# Changing a minibinder against an NAD-dependent epimerase/dehydratase

Target, an NAD-dependent epimerase/dehydratase from Alteromonadales: MKLLITGGTGFIGRALIARLAPSHDITVLTRNPERALAILGGGIVPLRSLATLTNLDAFDGVINLAGEPIADGRWTTQRKREICDSRWQLTESLVRLHQAGSNPPSVWINASAIGIYGPRDATPVDEQTPIAAMGFAEQVCERWEAIARRVADQTRQCVVRIGLVMHPDGGALKKMLPAFRLGLGGPLGDGQQMMSWIHLQDLVSMLCYLLEHDHCRGVFNGTAPHPVNNKAFSQALGQALGRPAFLPAPAPVLRLALGEMSNLLLTGQAVLPNAAEAAGFQFEYPKLEGALAAMFSRA

Starting 80-residue minibinder: MSFQEVLEKLMELFEKLNEDDDDDDDDDDSDDDEELVDEFAEEVDFSEFSISQLQIINLLFIMNGYNPDFPKAVLIKLFS

Predicted starting complex, target first:
Amino acid sequence: MKLLITGGTGFIGRALIARLAPSHDITVLTRNPERALAILGGGIVPLRSLATLTNLDAFDGVINLAGEPIADGRWTTQRKREICDSRWQLTESLVRLHQAGSNPPSVWINASAIGIYGPRDATPVDEQTPIAAMGFAEQVCERWEAIARRVADQTRQCVVRIGLVMHPDGGALKKMLPAFRLGLGGPLGDGQQMMSWIHLQDLVSMLCYLLEHDHCRGVFNGTAPHPVNNKAFSQALGQALGRPAFLPAPAPVLRLALGEMSNLLLTGQAVLPNAAEAAGFQFEYPKLEGALAAMFSRA
Amino acid sequence: MSFQEVLEKLMELFEKLNEDDDDDDDDDDSDDDEELVDEFAEEVDFSEFSISQLQIINLLFIMNGYNPDFPKAVLIKLFS
């Protein structure tokens, strides 16, 4: 397939392109073509701007992963604008190019996030759970999905609500590792908030599955089937590293230091991948302990 | 080693970790970071410190991960 990928130099995007490049012709939207080639190799074609395109008719598929990180610093007015614009404006531009053509892509995968479900207790939610977007993170994702959905009448679309993607090289796990490697890690607050994680390779396999299977359309939770609370996550990570993990980080201090963004750490939701499983997707790492063991290896 | 000396070494560690982030990507290669953390661990004996002191170190790591400018500014002011 000829694929247009946004966010291809990011944490998820690098791993996805490594999987797809042997079998597909990949064009990567990037502000820095030379850096993209250095990171991704010569098997991709960098595209500096969408402005050189009049439509998407040259592409068989779109994979839209781009967005500014939501967990990098306090949520100032400017930072919130960057988080929104990097998702909403880019996706709007892609939708306009789709609508301007006469031979649209056959498949469109659009990222979203489980933050759309908002803060919840341990009661499981799935893709059928109603959305009431009351906070900033929920509203970012709700509008992002609404913009992307405008192509769904003409193109098979999958929206993937991505969980906490786990790999040592990025995401939340990379941020946790320095303290946990030293044996200084522990739960955040009381540790009762649910973490709906997924191994990076399972997310990549799910994205490939959705790309390749014509029966897959609609909303998919990109999460492993066994979410855990933050206390259990901390214990499992400590065990995988052979280190103690019982030094809690007090919630009031996190709220003072991180402001509104602290809600990403101190709240959560138990999200199940019911749509992906019903579509026939099978996880390599369904349980946390096995996922972490594969990352940090043997005794 | 005193707790103040540990905080000085922690400031040095954060500067090295944040140099990697200056490559325009917040999700850089963790292999370099692992080596830096290992070097820090070899220099510090955490058994000498109270639970409260260890929790402060954990909090500084969390802050560095999510808002690296914040703990850098605090530590610089403490030693200026």

The target site includes a helix bearing K175, P178, R181 and L182, loops at L184–L188 and F246–P250, and helical residues from V253 to L265. The binder meets it mainly through helices 2 and 3. All structures and binding outcomes here are computed, not measured.

Each variant is built on and compared with the incumbent, the best design so far. Changes carry forward only when their variant becomes the incumbent.

## F46W/L54I/Y66F

Is the F46W/L54I/Y66F variant going to bind the target worse?

Prediction: Yes, far worse. Binder loop residue F46 and helix 3 residue L54 normally cover target L184, while binder Y66 lies against target K175, L258 and L265. The variant cannot be placed reliably, so added bulk, altered branching and the missing hydroxyl all remain suspects.

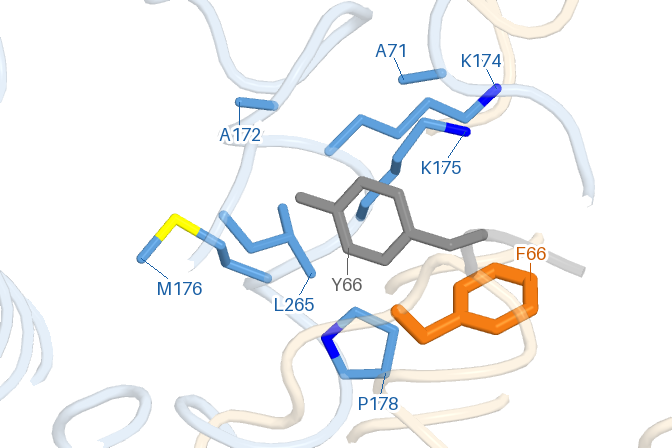
Y66F overlaid on the incumbent's pose near target A71, K175 and L265, with the old side chain gray, the new orange and target residues blue. Here and below, any dashes link polar atoms that lie close in one sampled model; the discussion ignores those that don't recur across predictions.

## F46N/N58I/L59H

Would F46N/N58I/L59H bind more weakly than the incumbent, or more strongly?

Prediction: Far more weakly, most likely. No dependable pose emerges. In helix 3, N58 hydrogen-bonds to the target backbone at L184 and L247, which an isoleucine side chain cannot do. The other changes put polar groups at hydrophobic contacts.

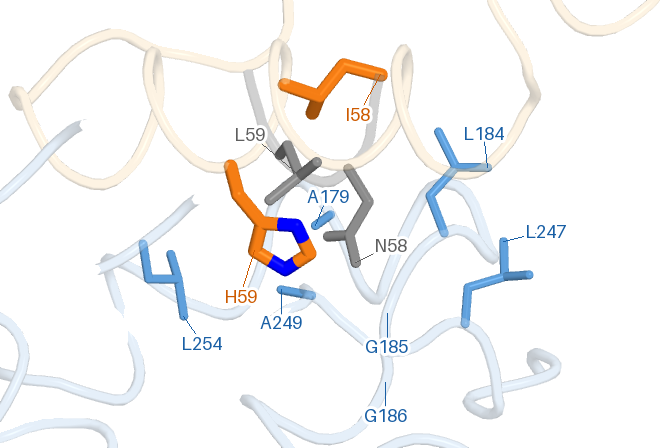
L59H and N58I beside target L184, L247 and A249.

## E34Y/I62E

Is binding impaired by E34Y/I62E?

Prediction: Yes, severely. Tyrosine cannot keep the salt bridge from E34, in helix 2, to target R181, and glutamate brings charge where I62 meets target L188. Either could be costly, but the variant's placement is uncertain.

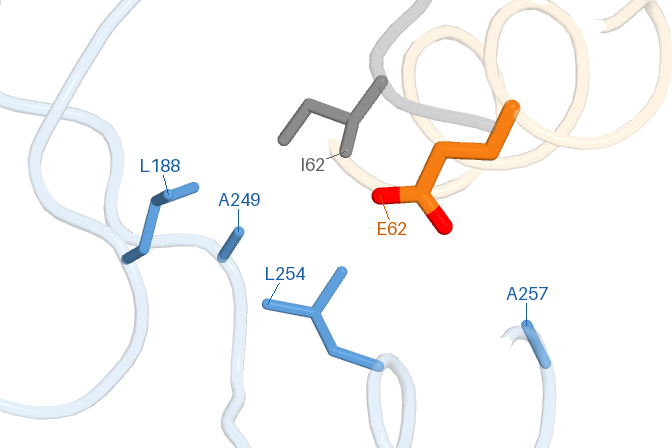
I62E overlaid on the incumbent's pose near target L188 and L254.

## D25S/F46D

Could you say whether D25S/F46D is favourable for binding?

Prediction: No, unfavourable. These loop changes remove a salt bridge to target R35 and packing against target L182 and L184. Binder I62 also leaves target L188. New contacts, including a salt bridge from binder D45 to target R243, apparently fail to compensate.

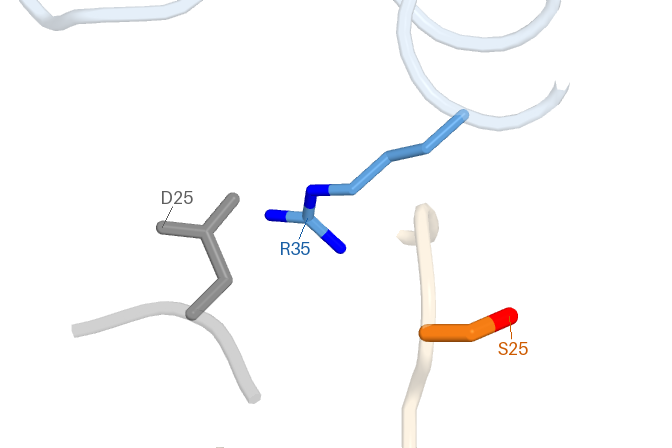
D25S near target R35, with the old binder overlaid on the new pose.

## A41K/F46I/L59I

What is the verdict on A41K/F46I/L59I: tighter, looser or the same?

Prediction: About the same. Binder I46 retains target L184 and binder I59 retains target V253, suggesting that reduced hydrophobic contact suffices. In helix 2, K41 rests on target L182 but approaches the like charge of target R243.

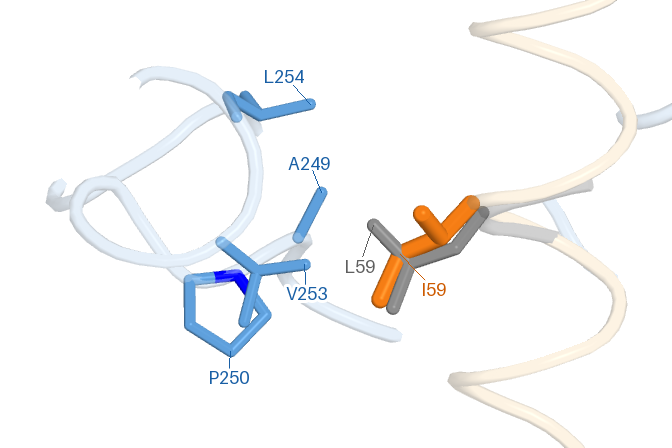
L59I beside target A249, P250 and V253.

## S30A/L59T

Quick question: does S30A/L59T improve binding?

Prediction: Yes, binding goes up, and this becomes the incumbent. The changed residues do not explain why: A30, in helix 2, loses a hydrogen bond to target D169, and T59 only grazes the target's A249–V253 patch. Gains elsewhere may matter, as binder D24 forms a salt bridge with target R35 and binder L54 reaches target L247.

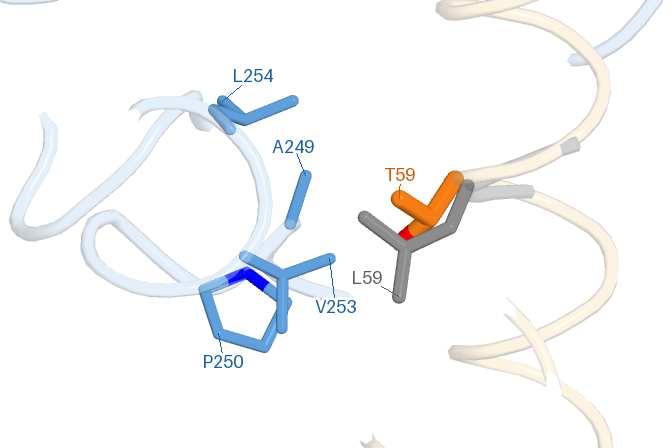
L59T beside target A249, P250 and V253.

## D24R/V37L/F61L

Is the D24R/V37L/F61L variant going to bind worse?

Prediction: Yes, far worse. Reversing the charge at binder position 24 removes the salt bridge to target R35. Both new leucines keep their predecessors' partners, including target P178 and L182, but binder F46 loses target L182, perhaps reflecting a disturbed fit.

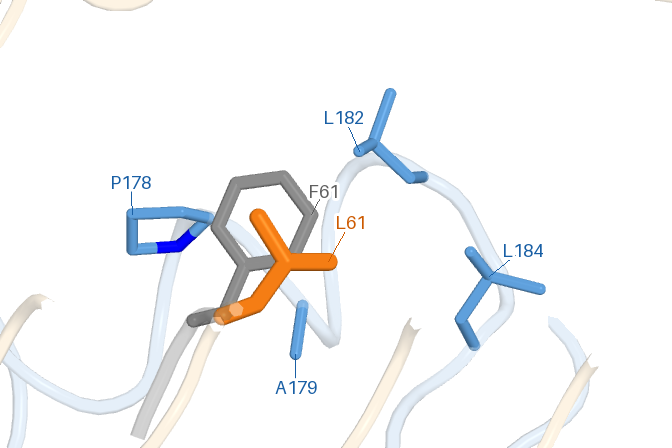
F61L beside target P178, A179 and L182.

## D23L/A30L/Q55R

Would D23L/A30L/Q55R bind more weakly or more strongly?

Prediction: Much more weakly, most likely. Binder D23 and A30 have little target contact, whereas Q55, in helix 3, lies against target L247 and hydrogen-bonds to the backbone of target P248. Arginine may suit this nonpolar loop poorly, though there is no trustworthy pose to check.

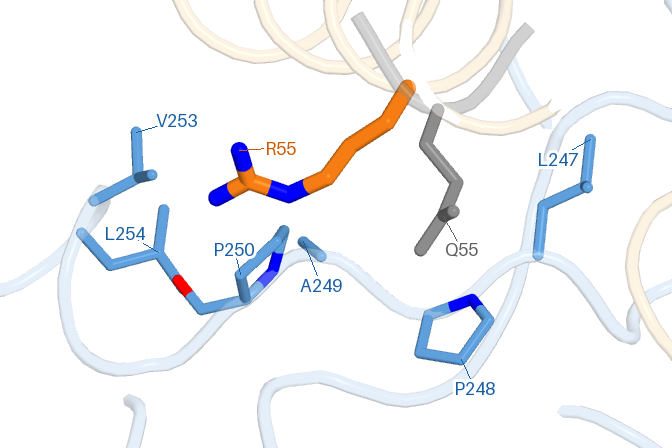
Q55R overlaid on the incumbent's pose near target L247 and P248.

## F40M/L54G/Y66Q

Is binding impaired by F40M/L54G/Y66Q?

Prediction: Yes, greatly. Binder M40 lets go of target L182, and binder G54 scarcely reaches target L184 and L247. Binder Q66 keeps its backbone hydrogen bond to target G73 but loses target A71, K175 and M261. The combined loss of packing is a plausible cause.

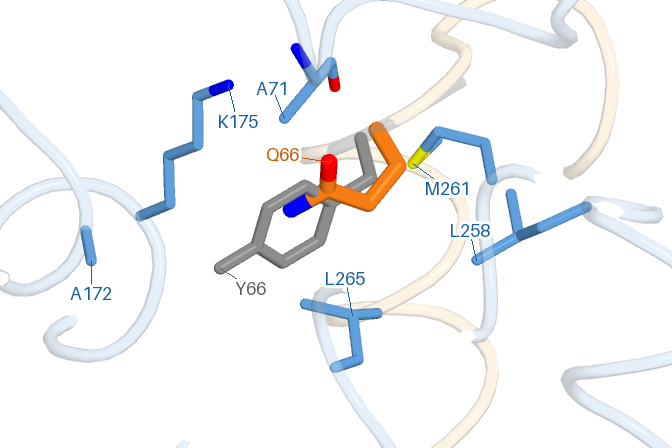
Y66Q among target A71, K175, L258 and L265.

## N58V/Y66F/F70Q

Could you say whether N58V/Y66F/F70Q is favourable?

Prediction: No, highly unfavourable. Binder V58 forfeits the hydrogen bonds to the target backbone, and Q70, in the loop after helix 3, only brushes target A257. Binder F66 keeps tyrosine's contacts, which casts more suspicion on the other changes.

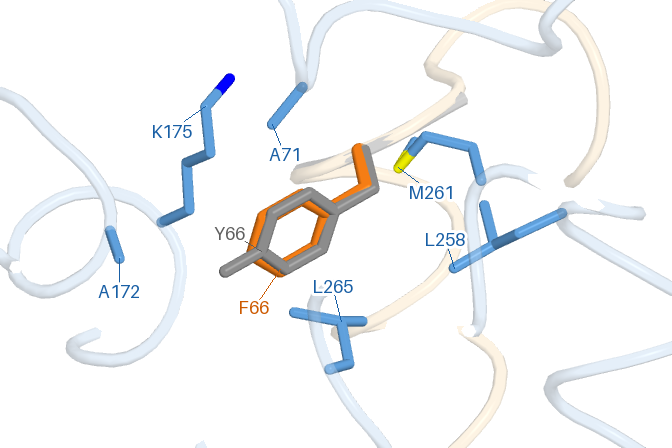
Y66F among target A71, K175, M261 and L265.

## D28L/I62V/G65A

What is the verdict on D28L/I62V/G65A: tighter, looser or the same?

Prediction: Tighter, making this the incumbent. In helix 3, V62 keeps target L188 and adds target L254. Binder A65 retains the backbone hydrogen bond to target K175 and now also nestles against it. These small nonpolar groups probably fit better, since binder loop residue 28 has no stable target contact before or after.

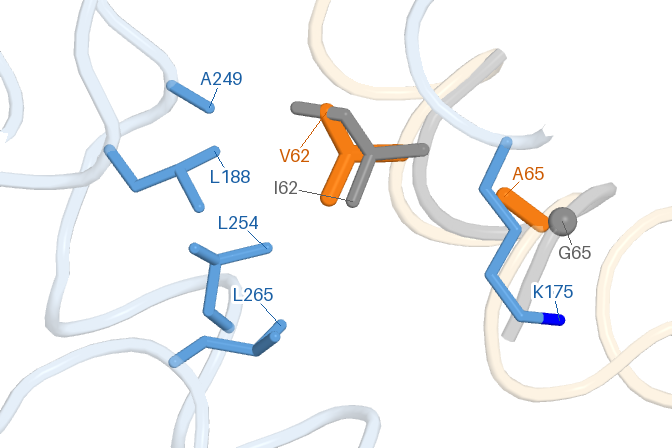
I62V and G65A beside target K175, L188 and L254.

## S2T/Q55S

Quick question: does S2T/Q55S improve binding?

Prediction: No, it stays about the same. Binder position 2 makes no lasting target contact. Binder S55 gives up both packing and hydrogen bonding with target P248, suggesting that these are dispensable.

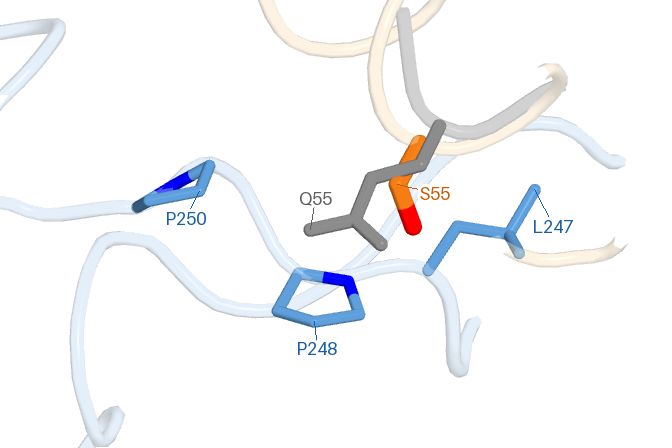
Q55S beside target L247 and P248.

## D23M/D24S

Is the D23M/D24S variant going to bind worse?

Prediction: No, about equally. In this incumbent, binder D24 only skims target R35, so serine has little to lose. Binder M23 gains a backbone hydrogen bond to that arginine, while binder L17 loses contact with target P178.

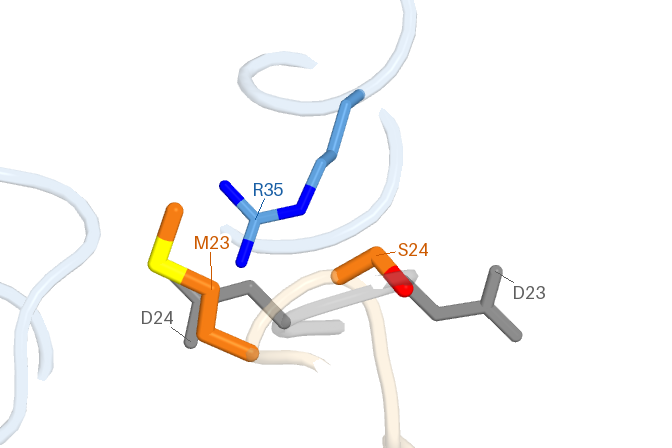
D23M and D24S near target R35.

## F61L/P68Y

Would F61L/P68Y bind more weakly or more strongly?

Prediction: More weakly, most likely. From helix 3, the F61 ring spans target P178, A179 and L182, while leucine reaches only A179. That seems the likelier cause, as binder loop residue P68 has just a glancing contact with target D72 to lose.

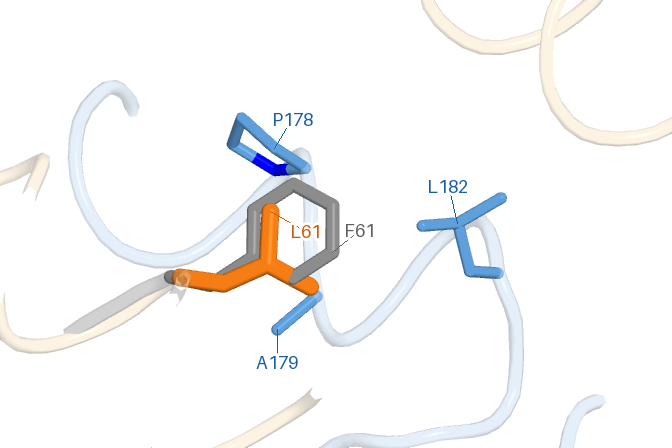
F61L beside target P178, A179 and L182.

## F40L/L54Q

Is binding impaired by F40L/L54Q?

Prediction: No, it is roughly preserved. In helix 2, L40 largely withdraws from target L182. Binder Q54 still lies against target L184 and L247, presumably using the nonpolar stem of its side chain.

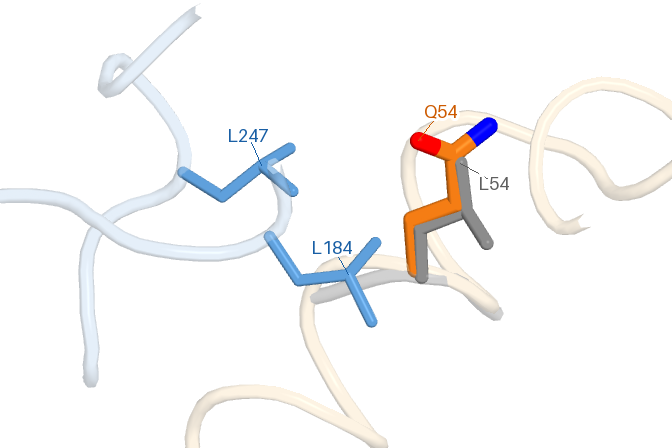
L54Q beside target L184 and L247.

## M63V/F79L

Could you say whether M63V/F79L is favourable?

Prediction: Yes, favourable, and it becomes the incumbent. In helix 3, V63 keeps target A257 but gives up target L254. In helix 4, L79 settles onto target P250 and V253, whereas phenylalanine has no stable contact. This added hydrophobic cover may explain the gain, though neither change is tested alone.

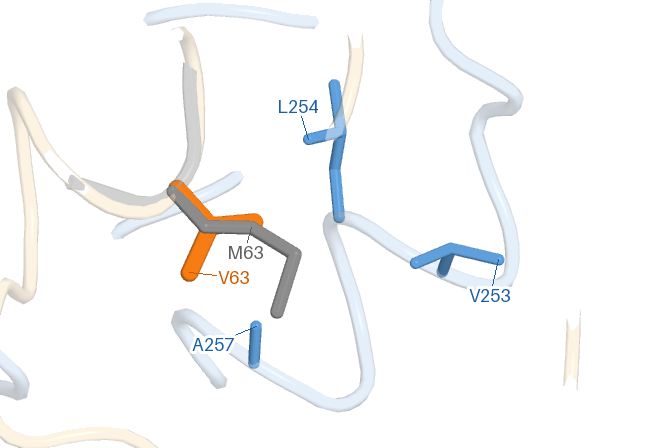
M63V beside target V253, L254 and A257.

## N58L/F70I

What is the verdict on N58L/F70I: tighter, looser or the same?

Prediction: Looser. Binder L58 touches target G185, L247 and A249, but that packing apparently cannot replace asparagine's hydrogen bonds. Binder I70 also loses most of the ring's contact with target L256 and A257, and binder L54 slips off target L247.

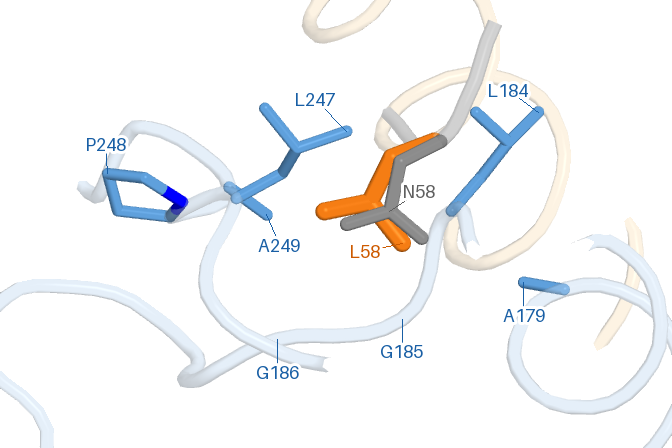
N58L among target L184, G185, L247 and A249.

## The final design

The best design carries D28L/S30A/L59T/I62V/M63V/G65A/F79L. Its interface is modelled with confidence, and it is predicted to bind far better than the start.

Final sequence: MSFQEVLEKLMELFEKLNEDDDDDDDDLDADDDEELVDEFAEEVDFSEFSISQLQIINTLFVVNAYNPDFPKAVLIKLLS

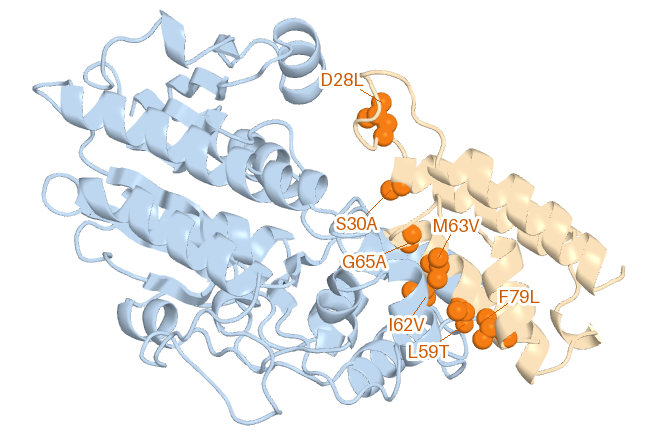
The final complex, with the target pale blue, the binder pale orange and side chains that differ from the start as orange spheres.

## What this target wants

Because every variant combines changes, preferences at single positions are inferences. The predictions favour a largely hydrophobic helix 3 around a polar anchor, N58, which bonds to the target backbone at L184 and L247. They also favour keeping binder F61 over target P178 and L182, binder Y66 against target K175 and L258, and binder F70 on target A257. Every variant replacing one of these four fares worse.

Compact side chains are favoured between them: binder T59, V62, V63 and A65, with L79 alongside. On the flank, the predictions favour phenylalanine or isoleucine at binder position 46 and keeping binder E34 opposite target R181. Binder positions 40, 54 and 55 tolerate leucine, glutamine and serine, respectively.

The binder changes to avoid, on these predictions, are a nonpolar residue at 58, a negative charge at 62, a polar residue or tryptophan at 46, and stripping several packing contacts at once.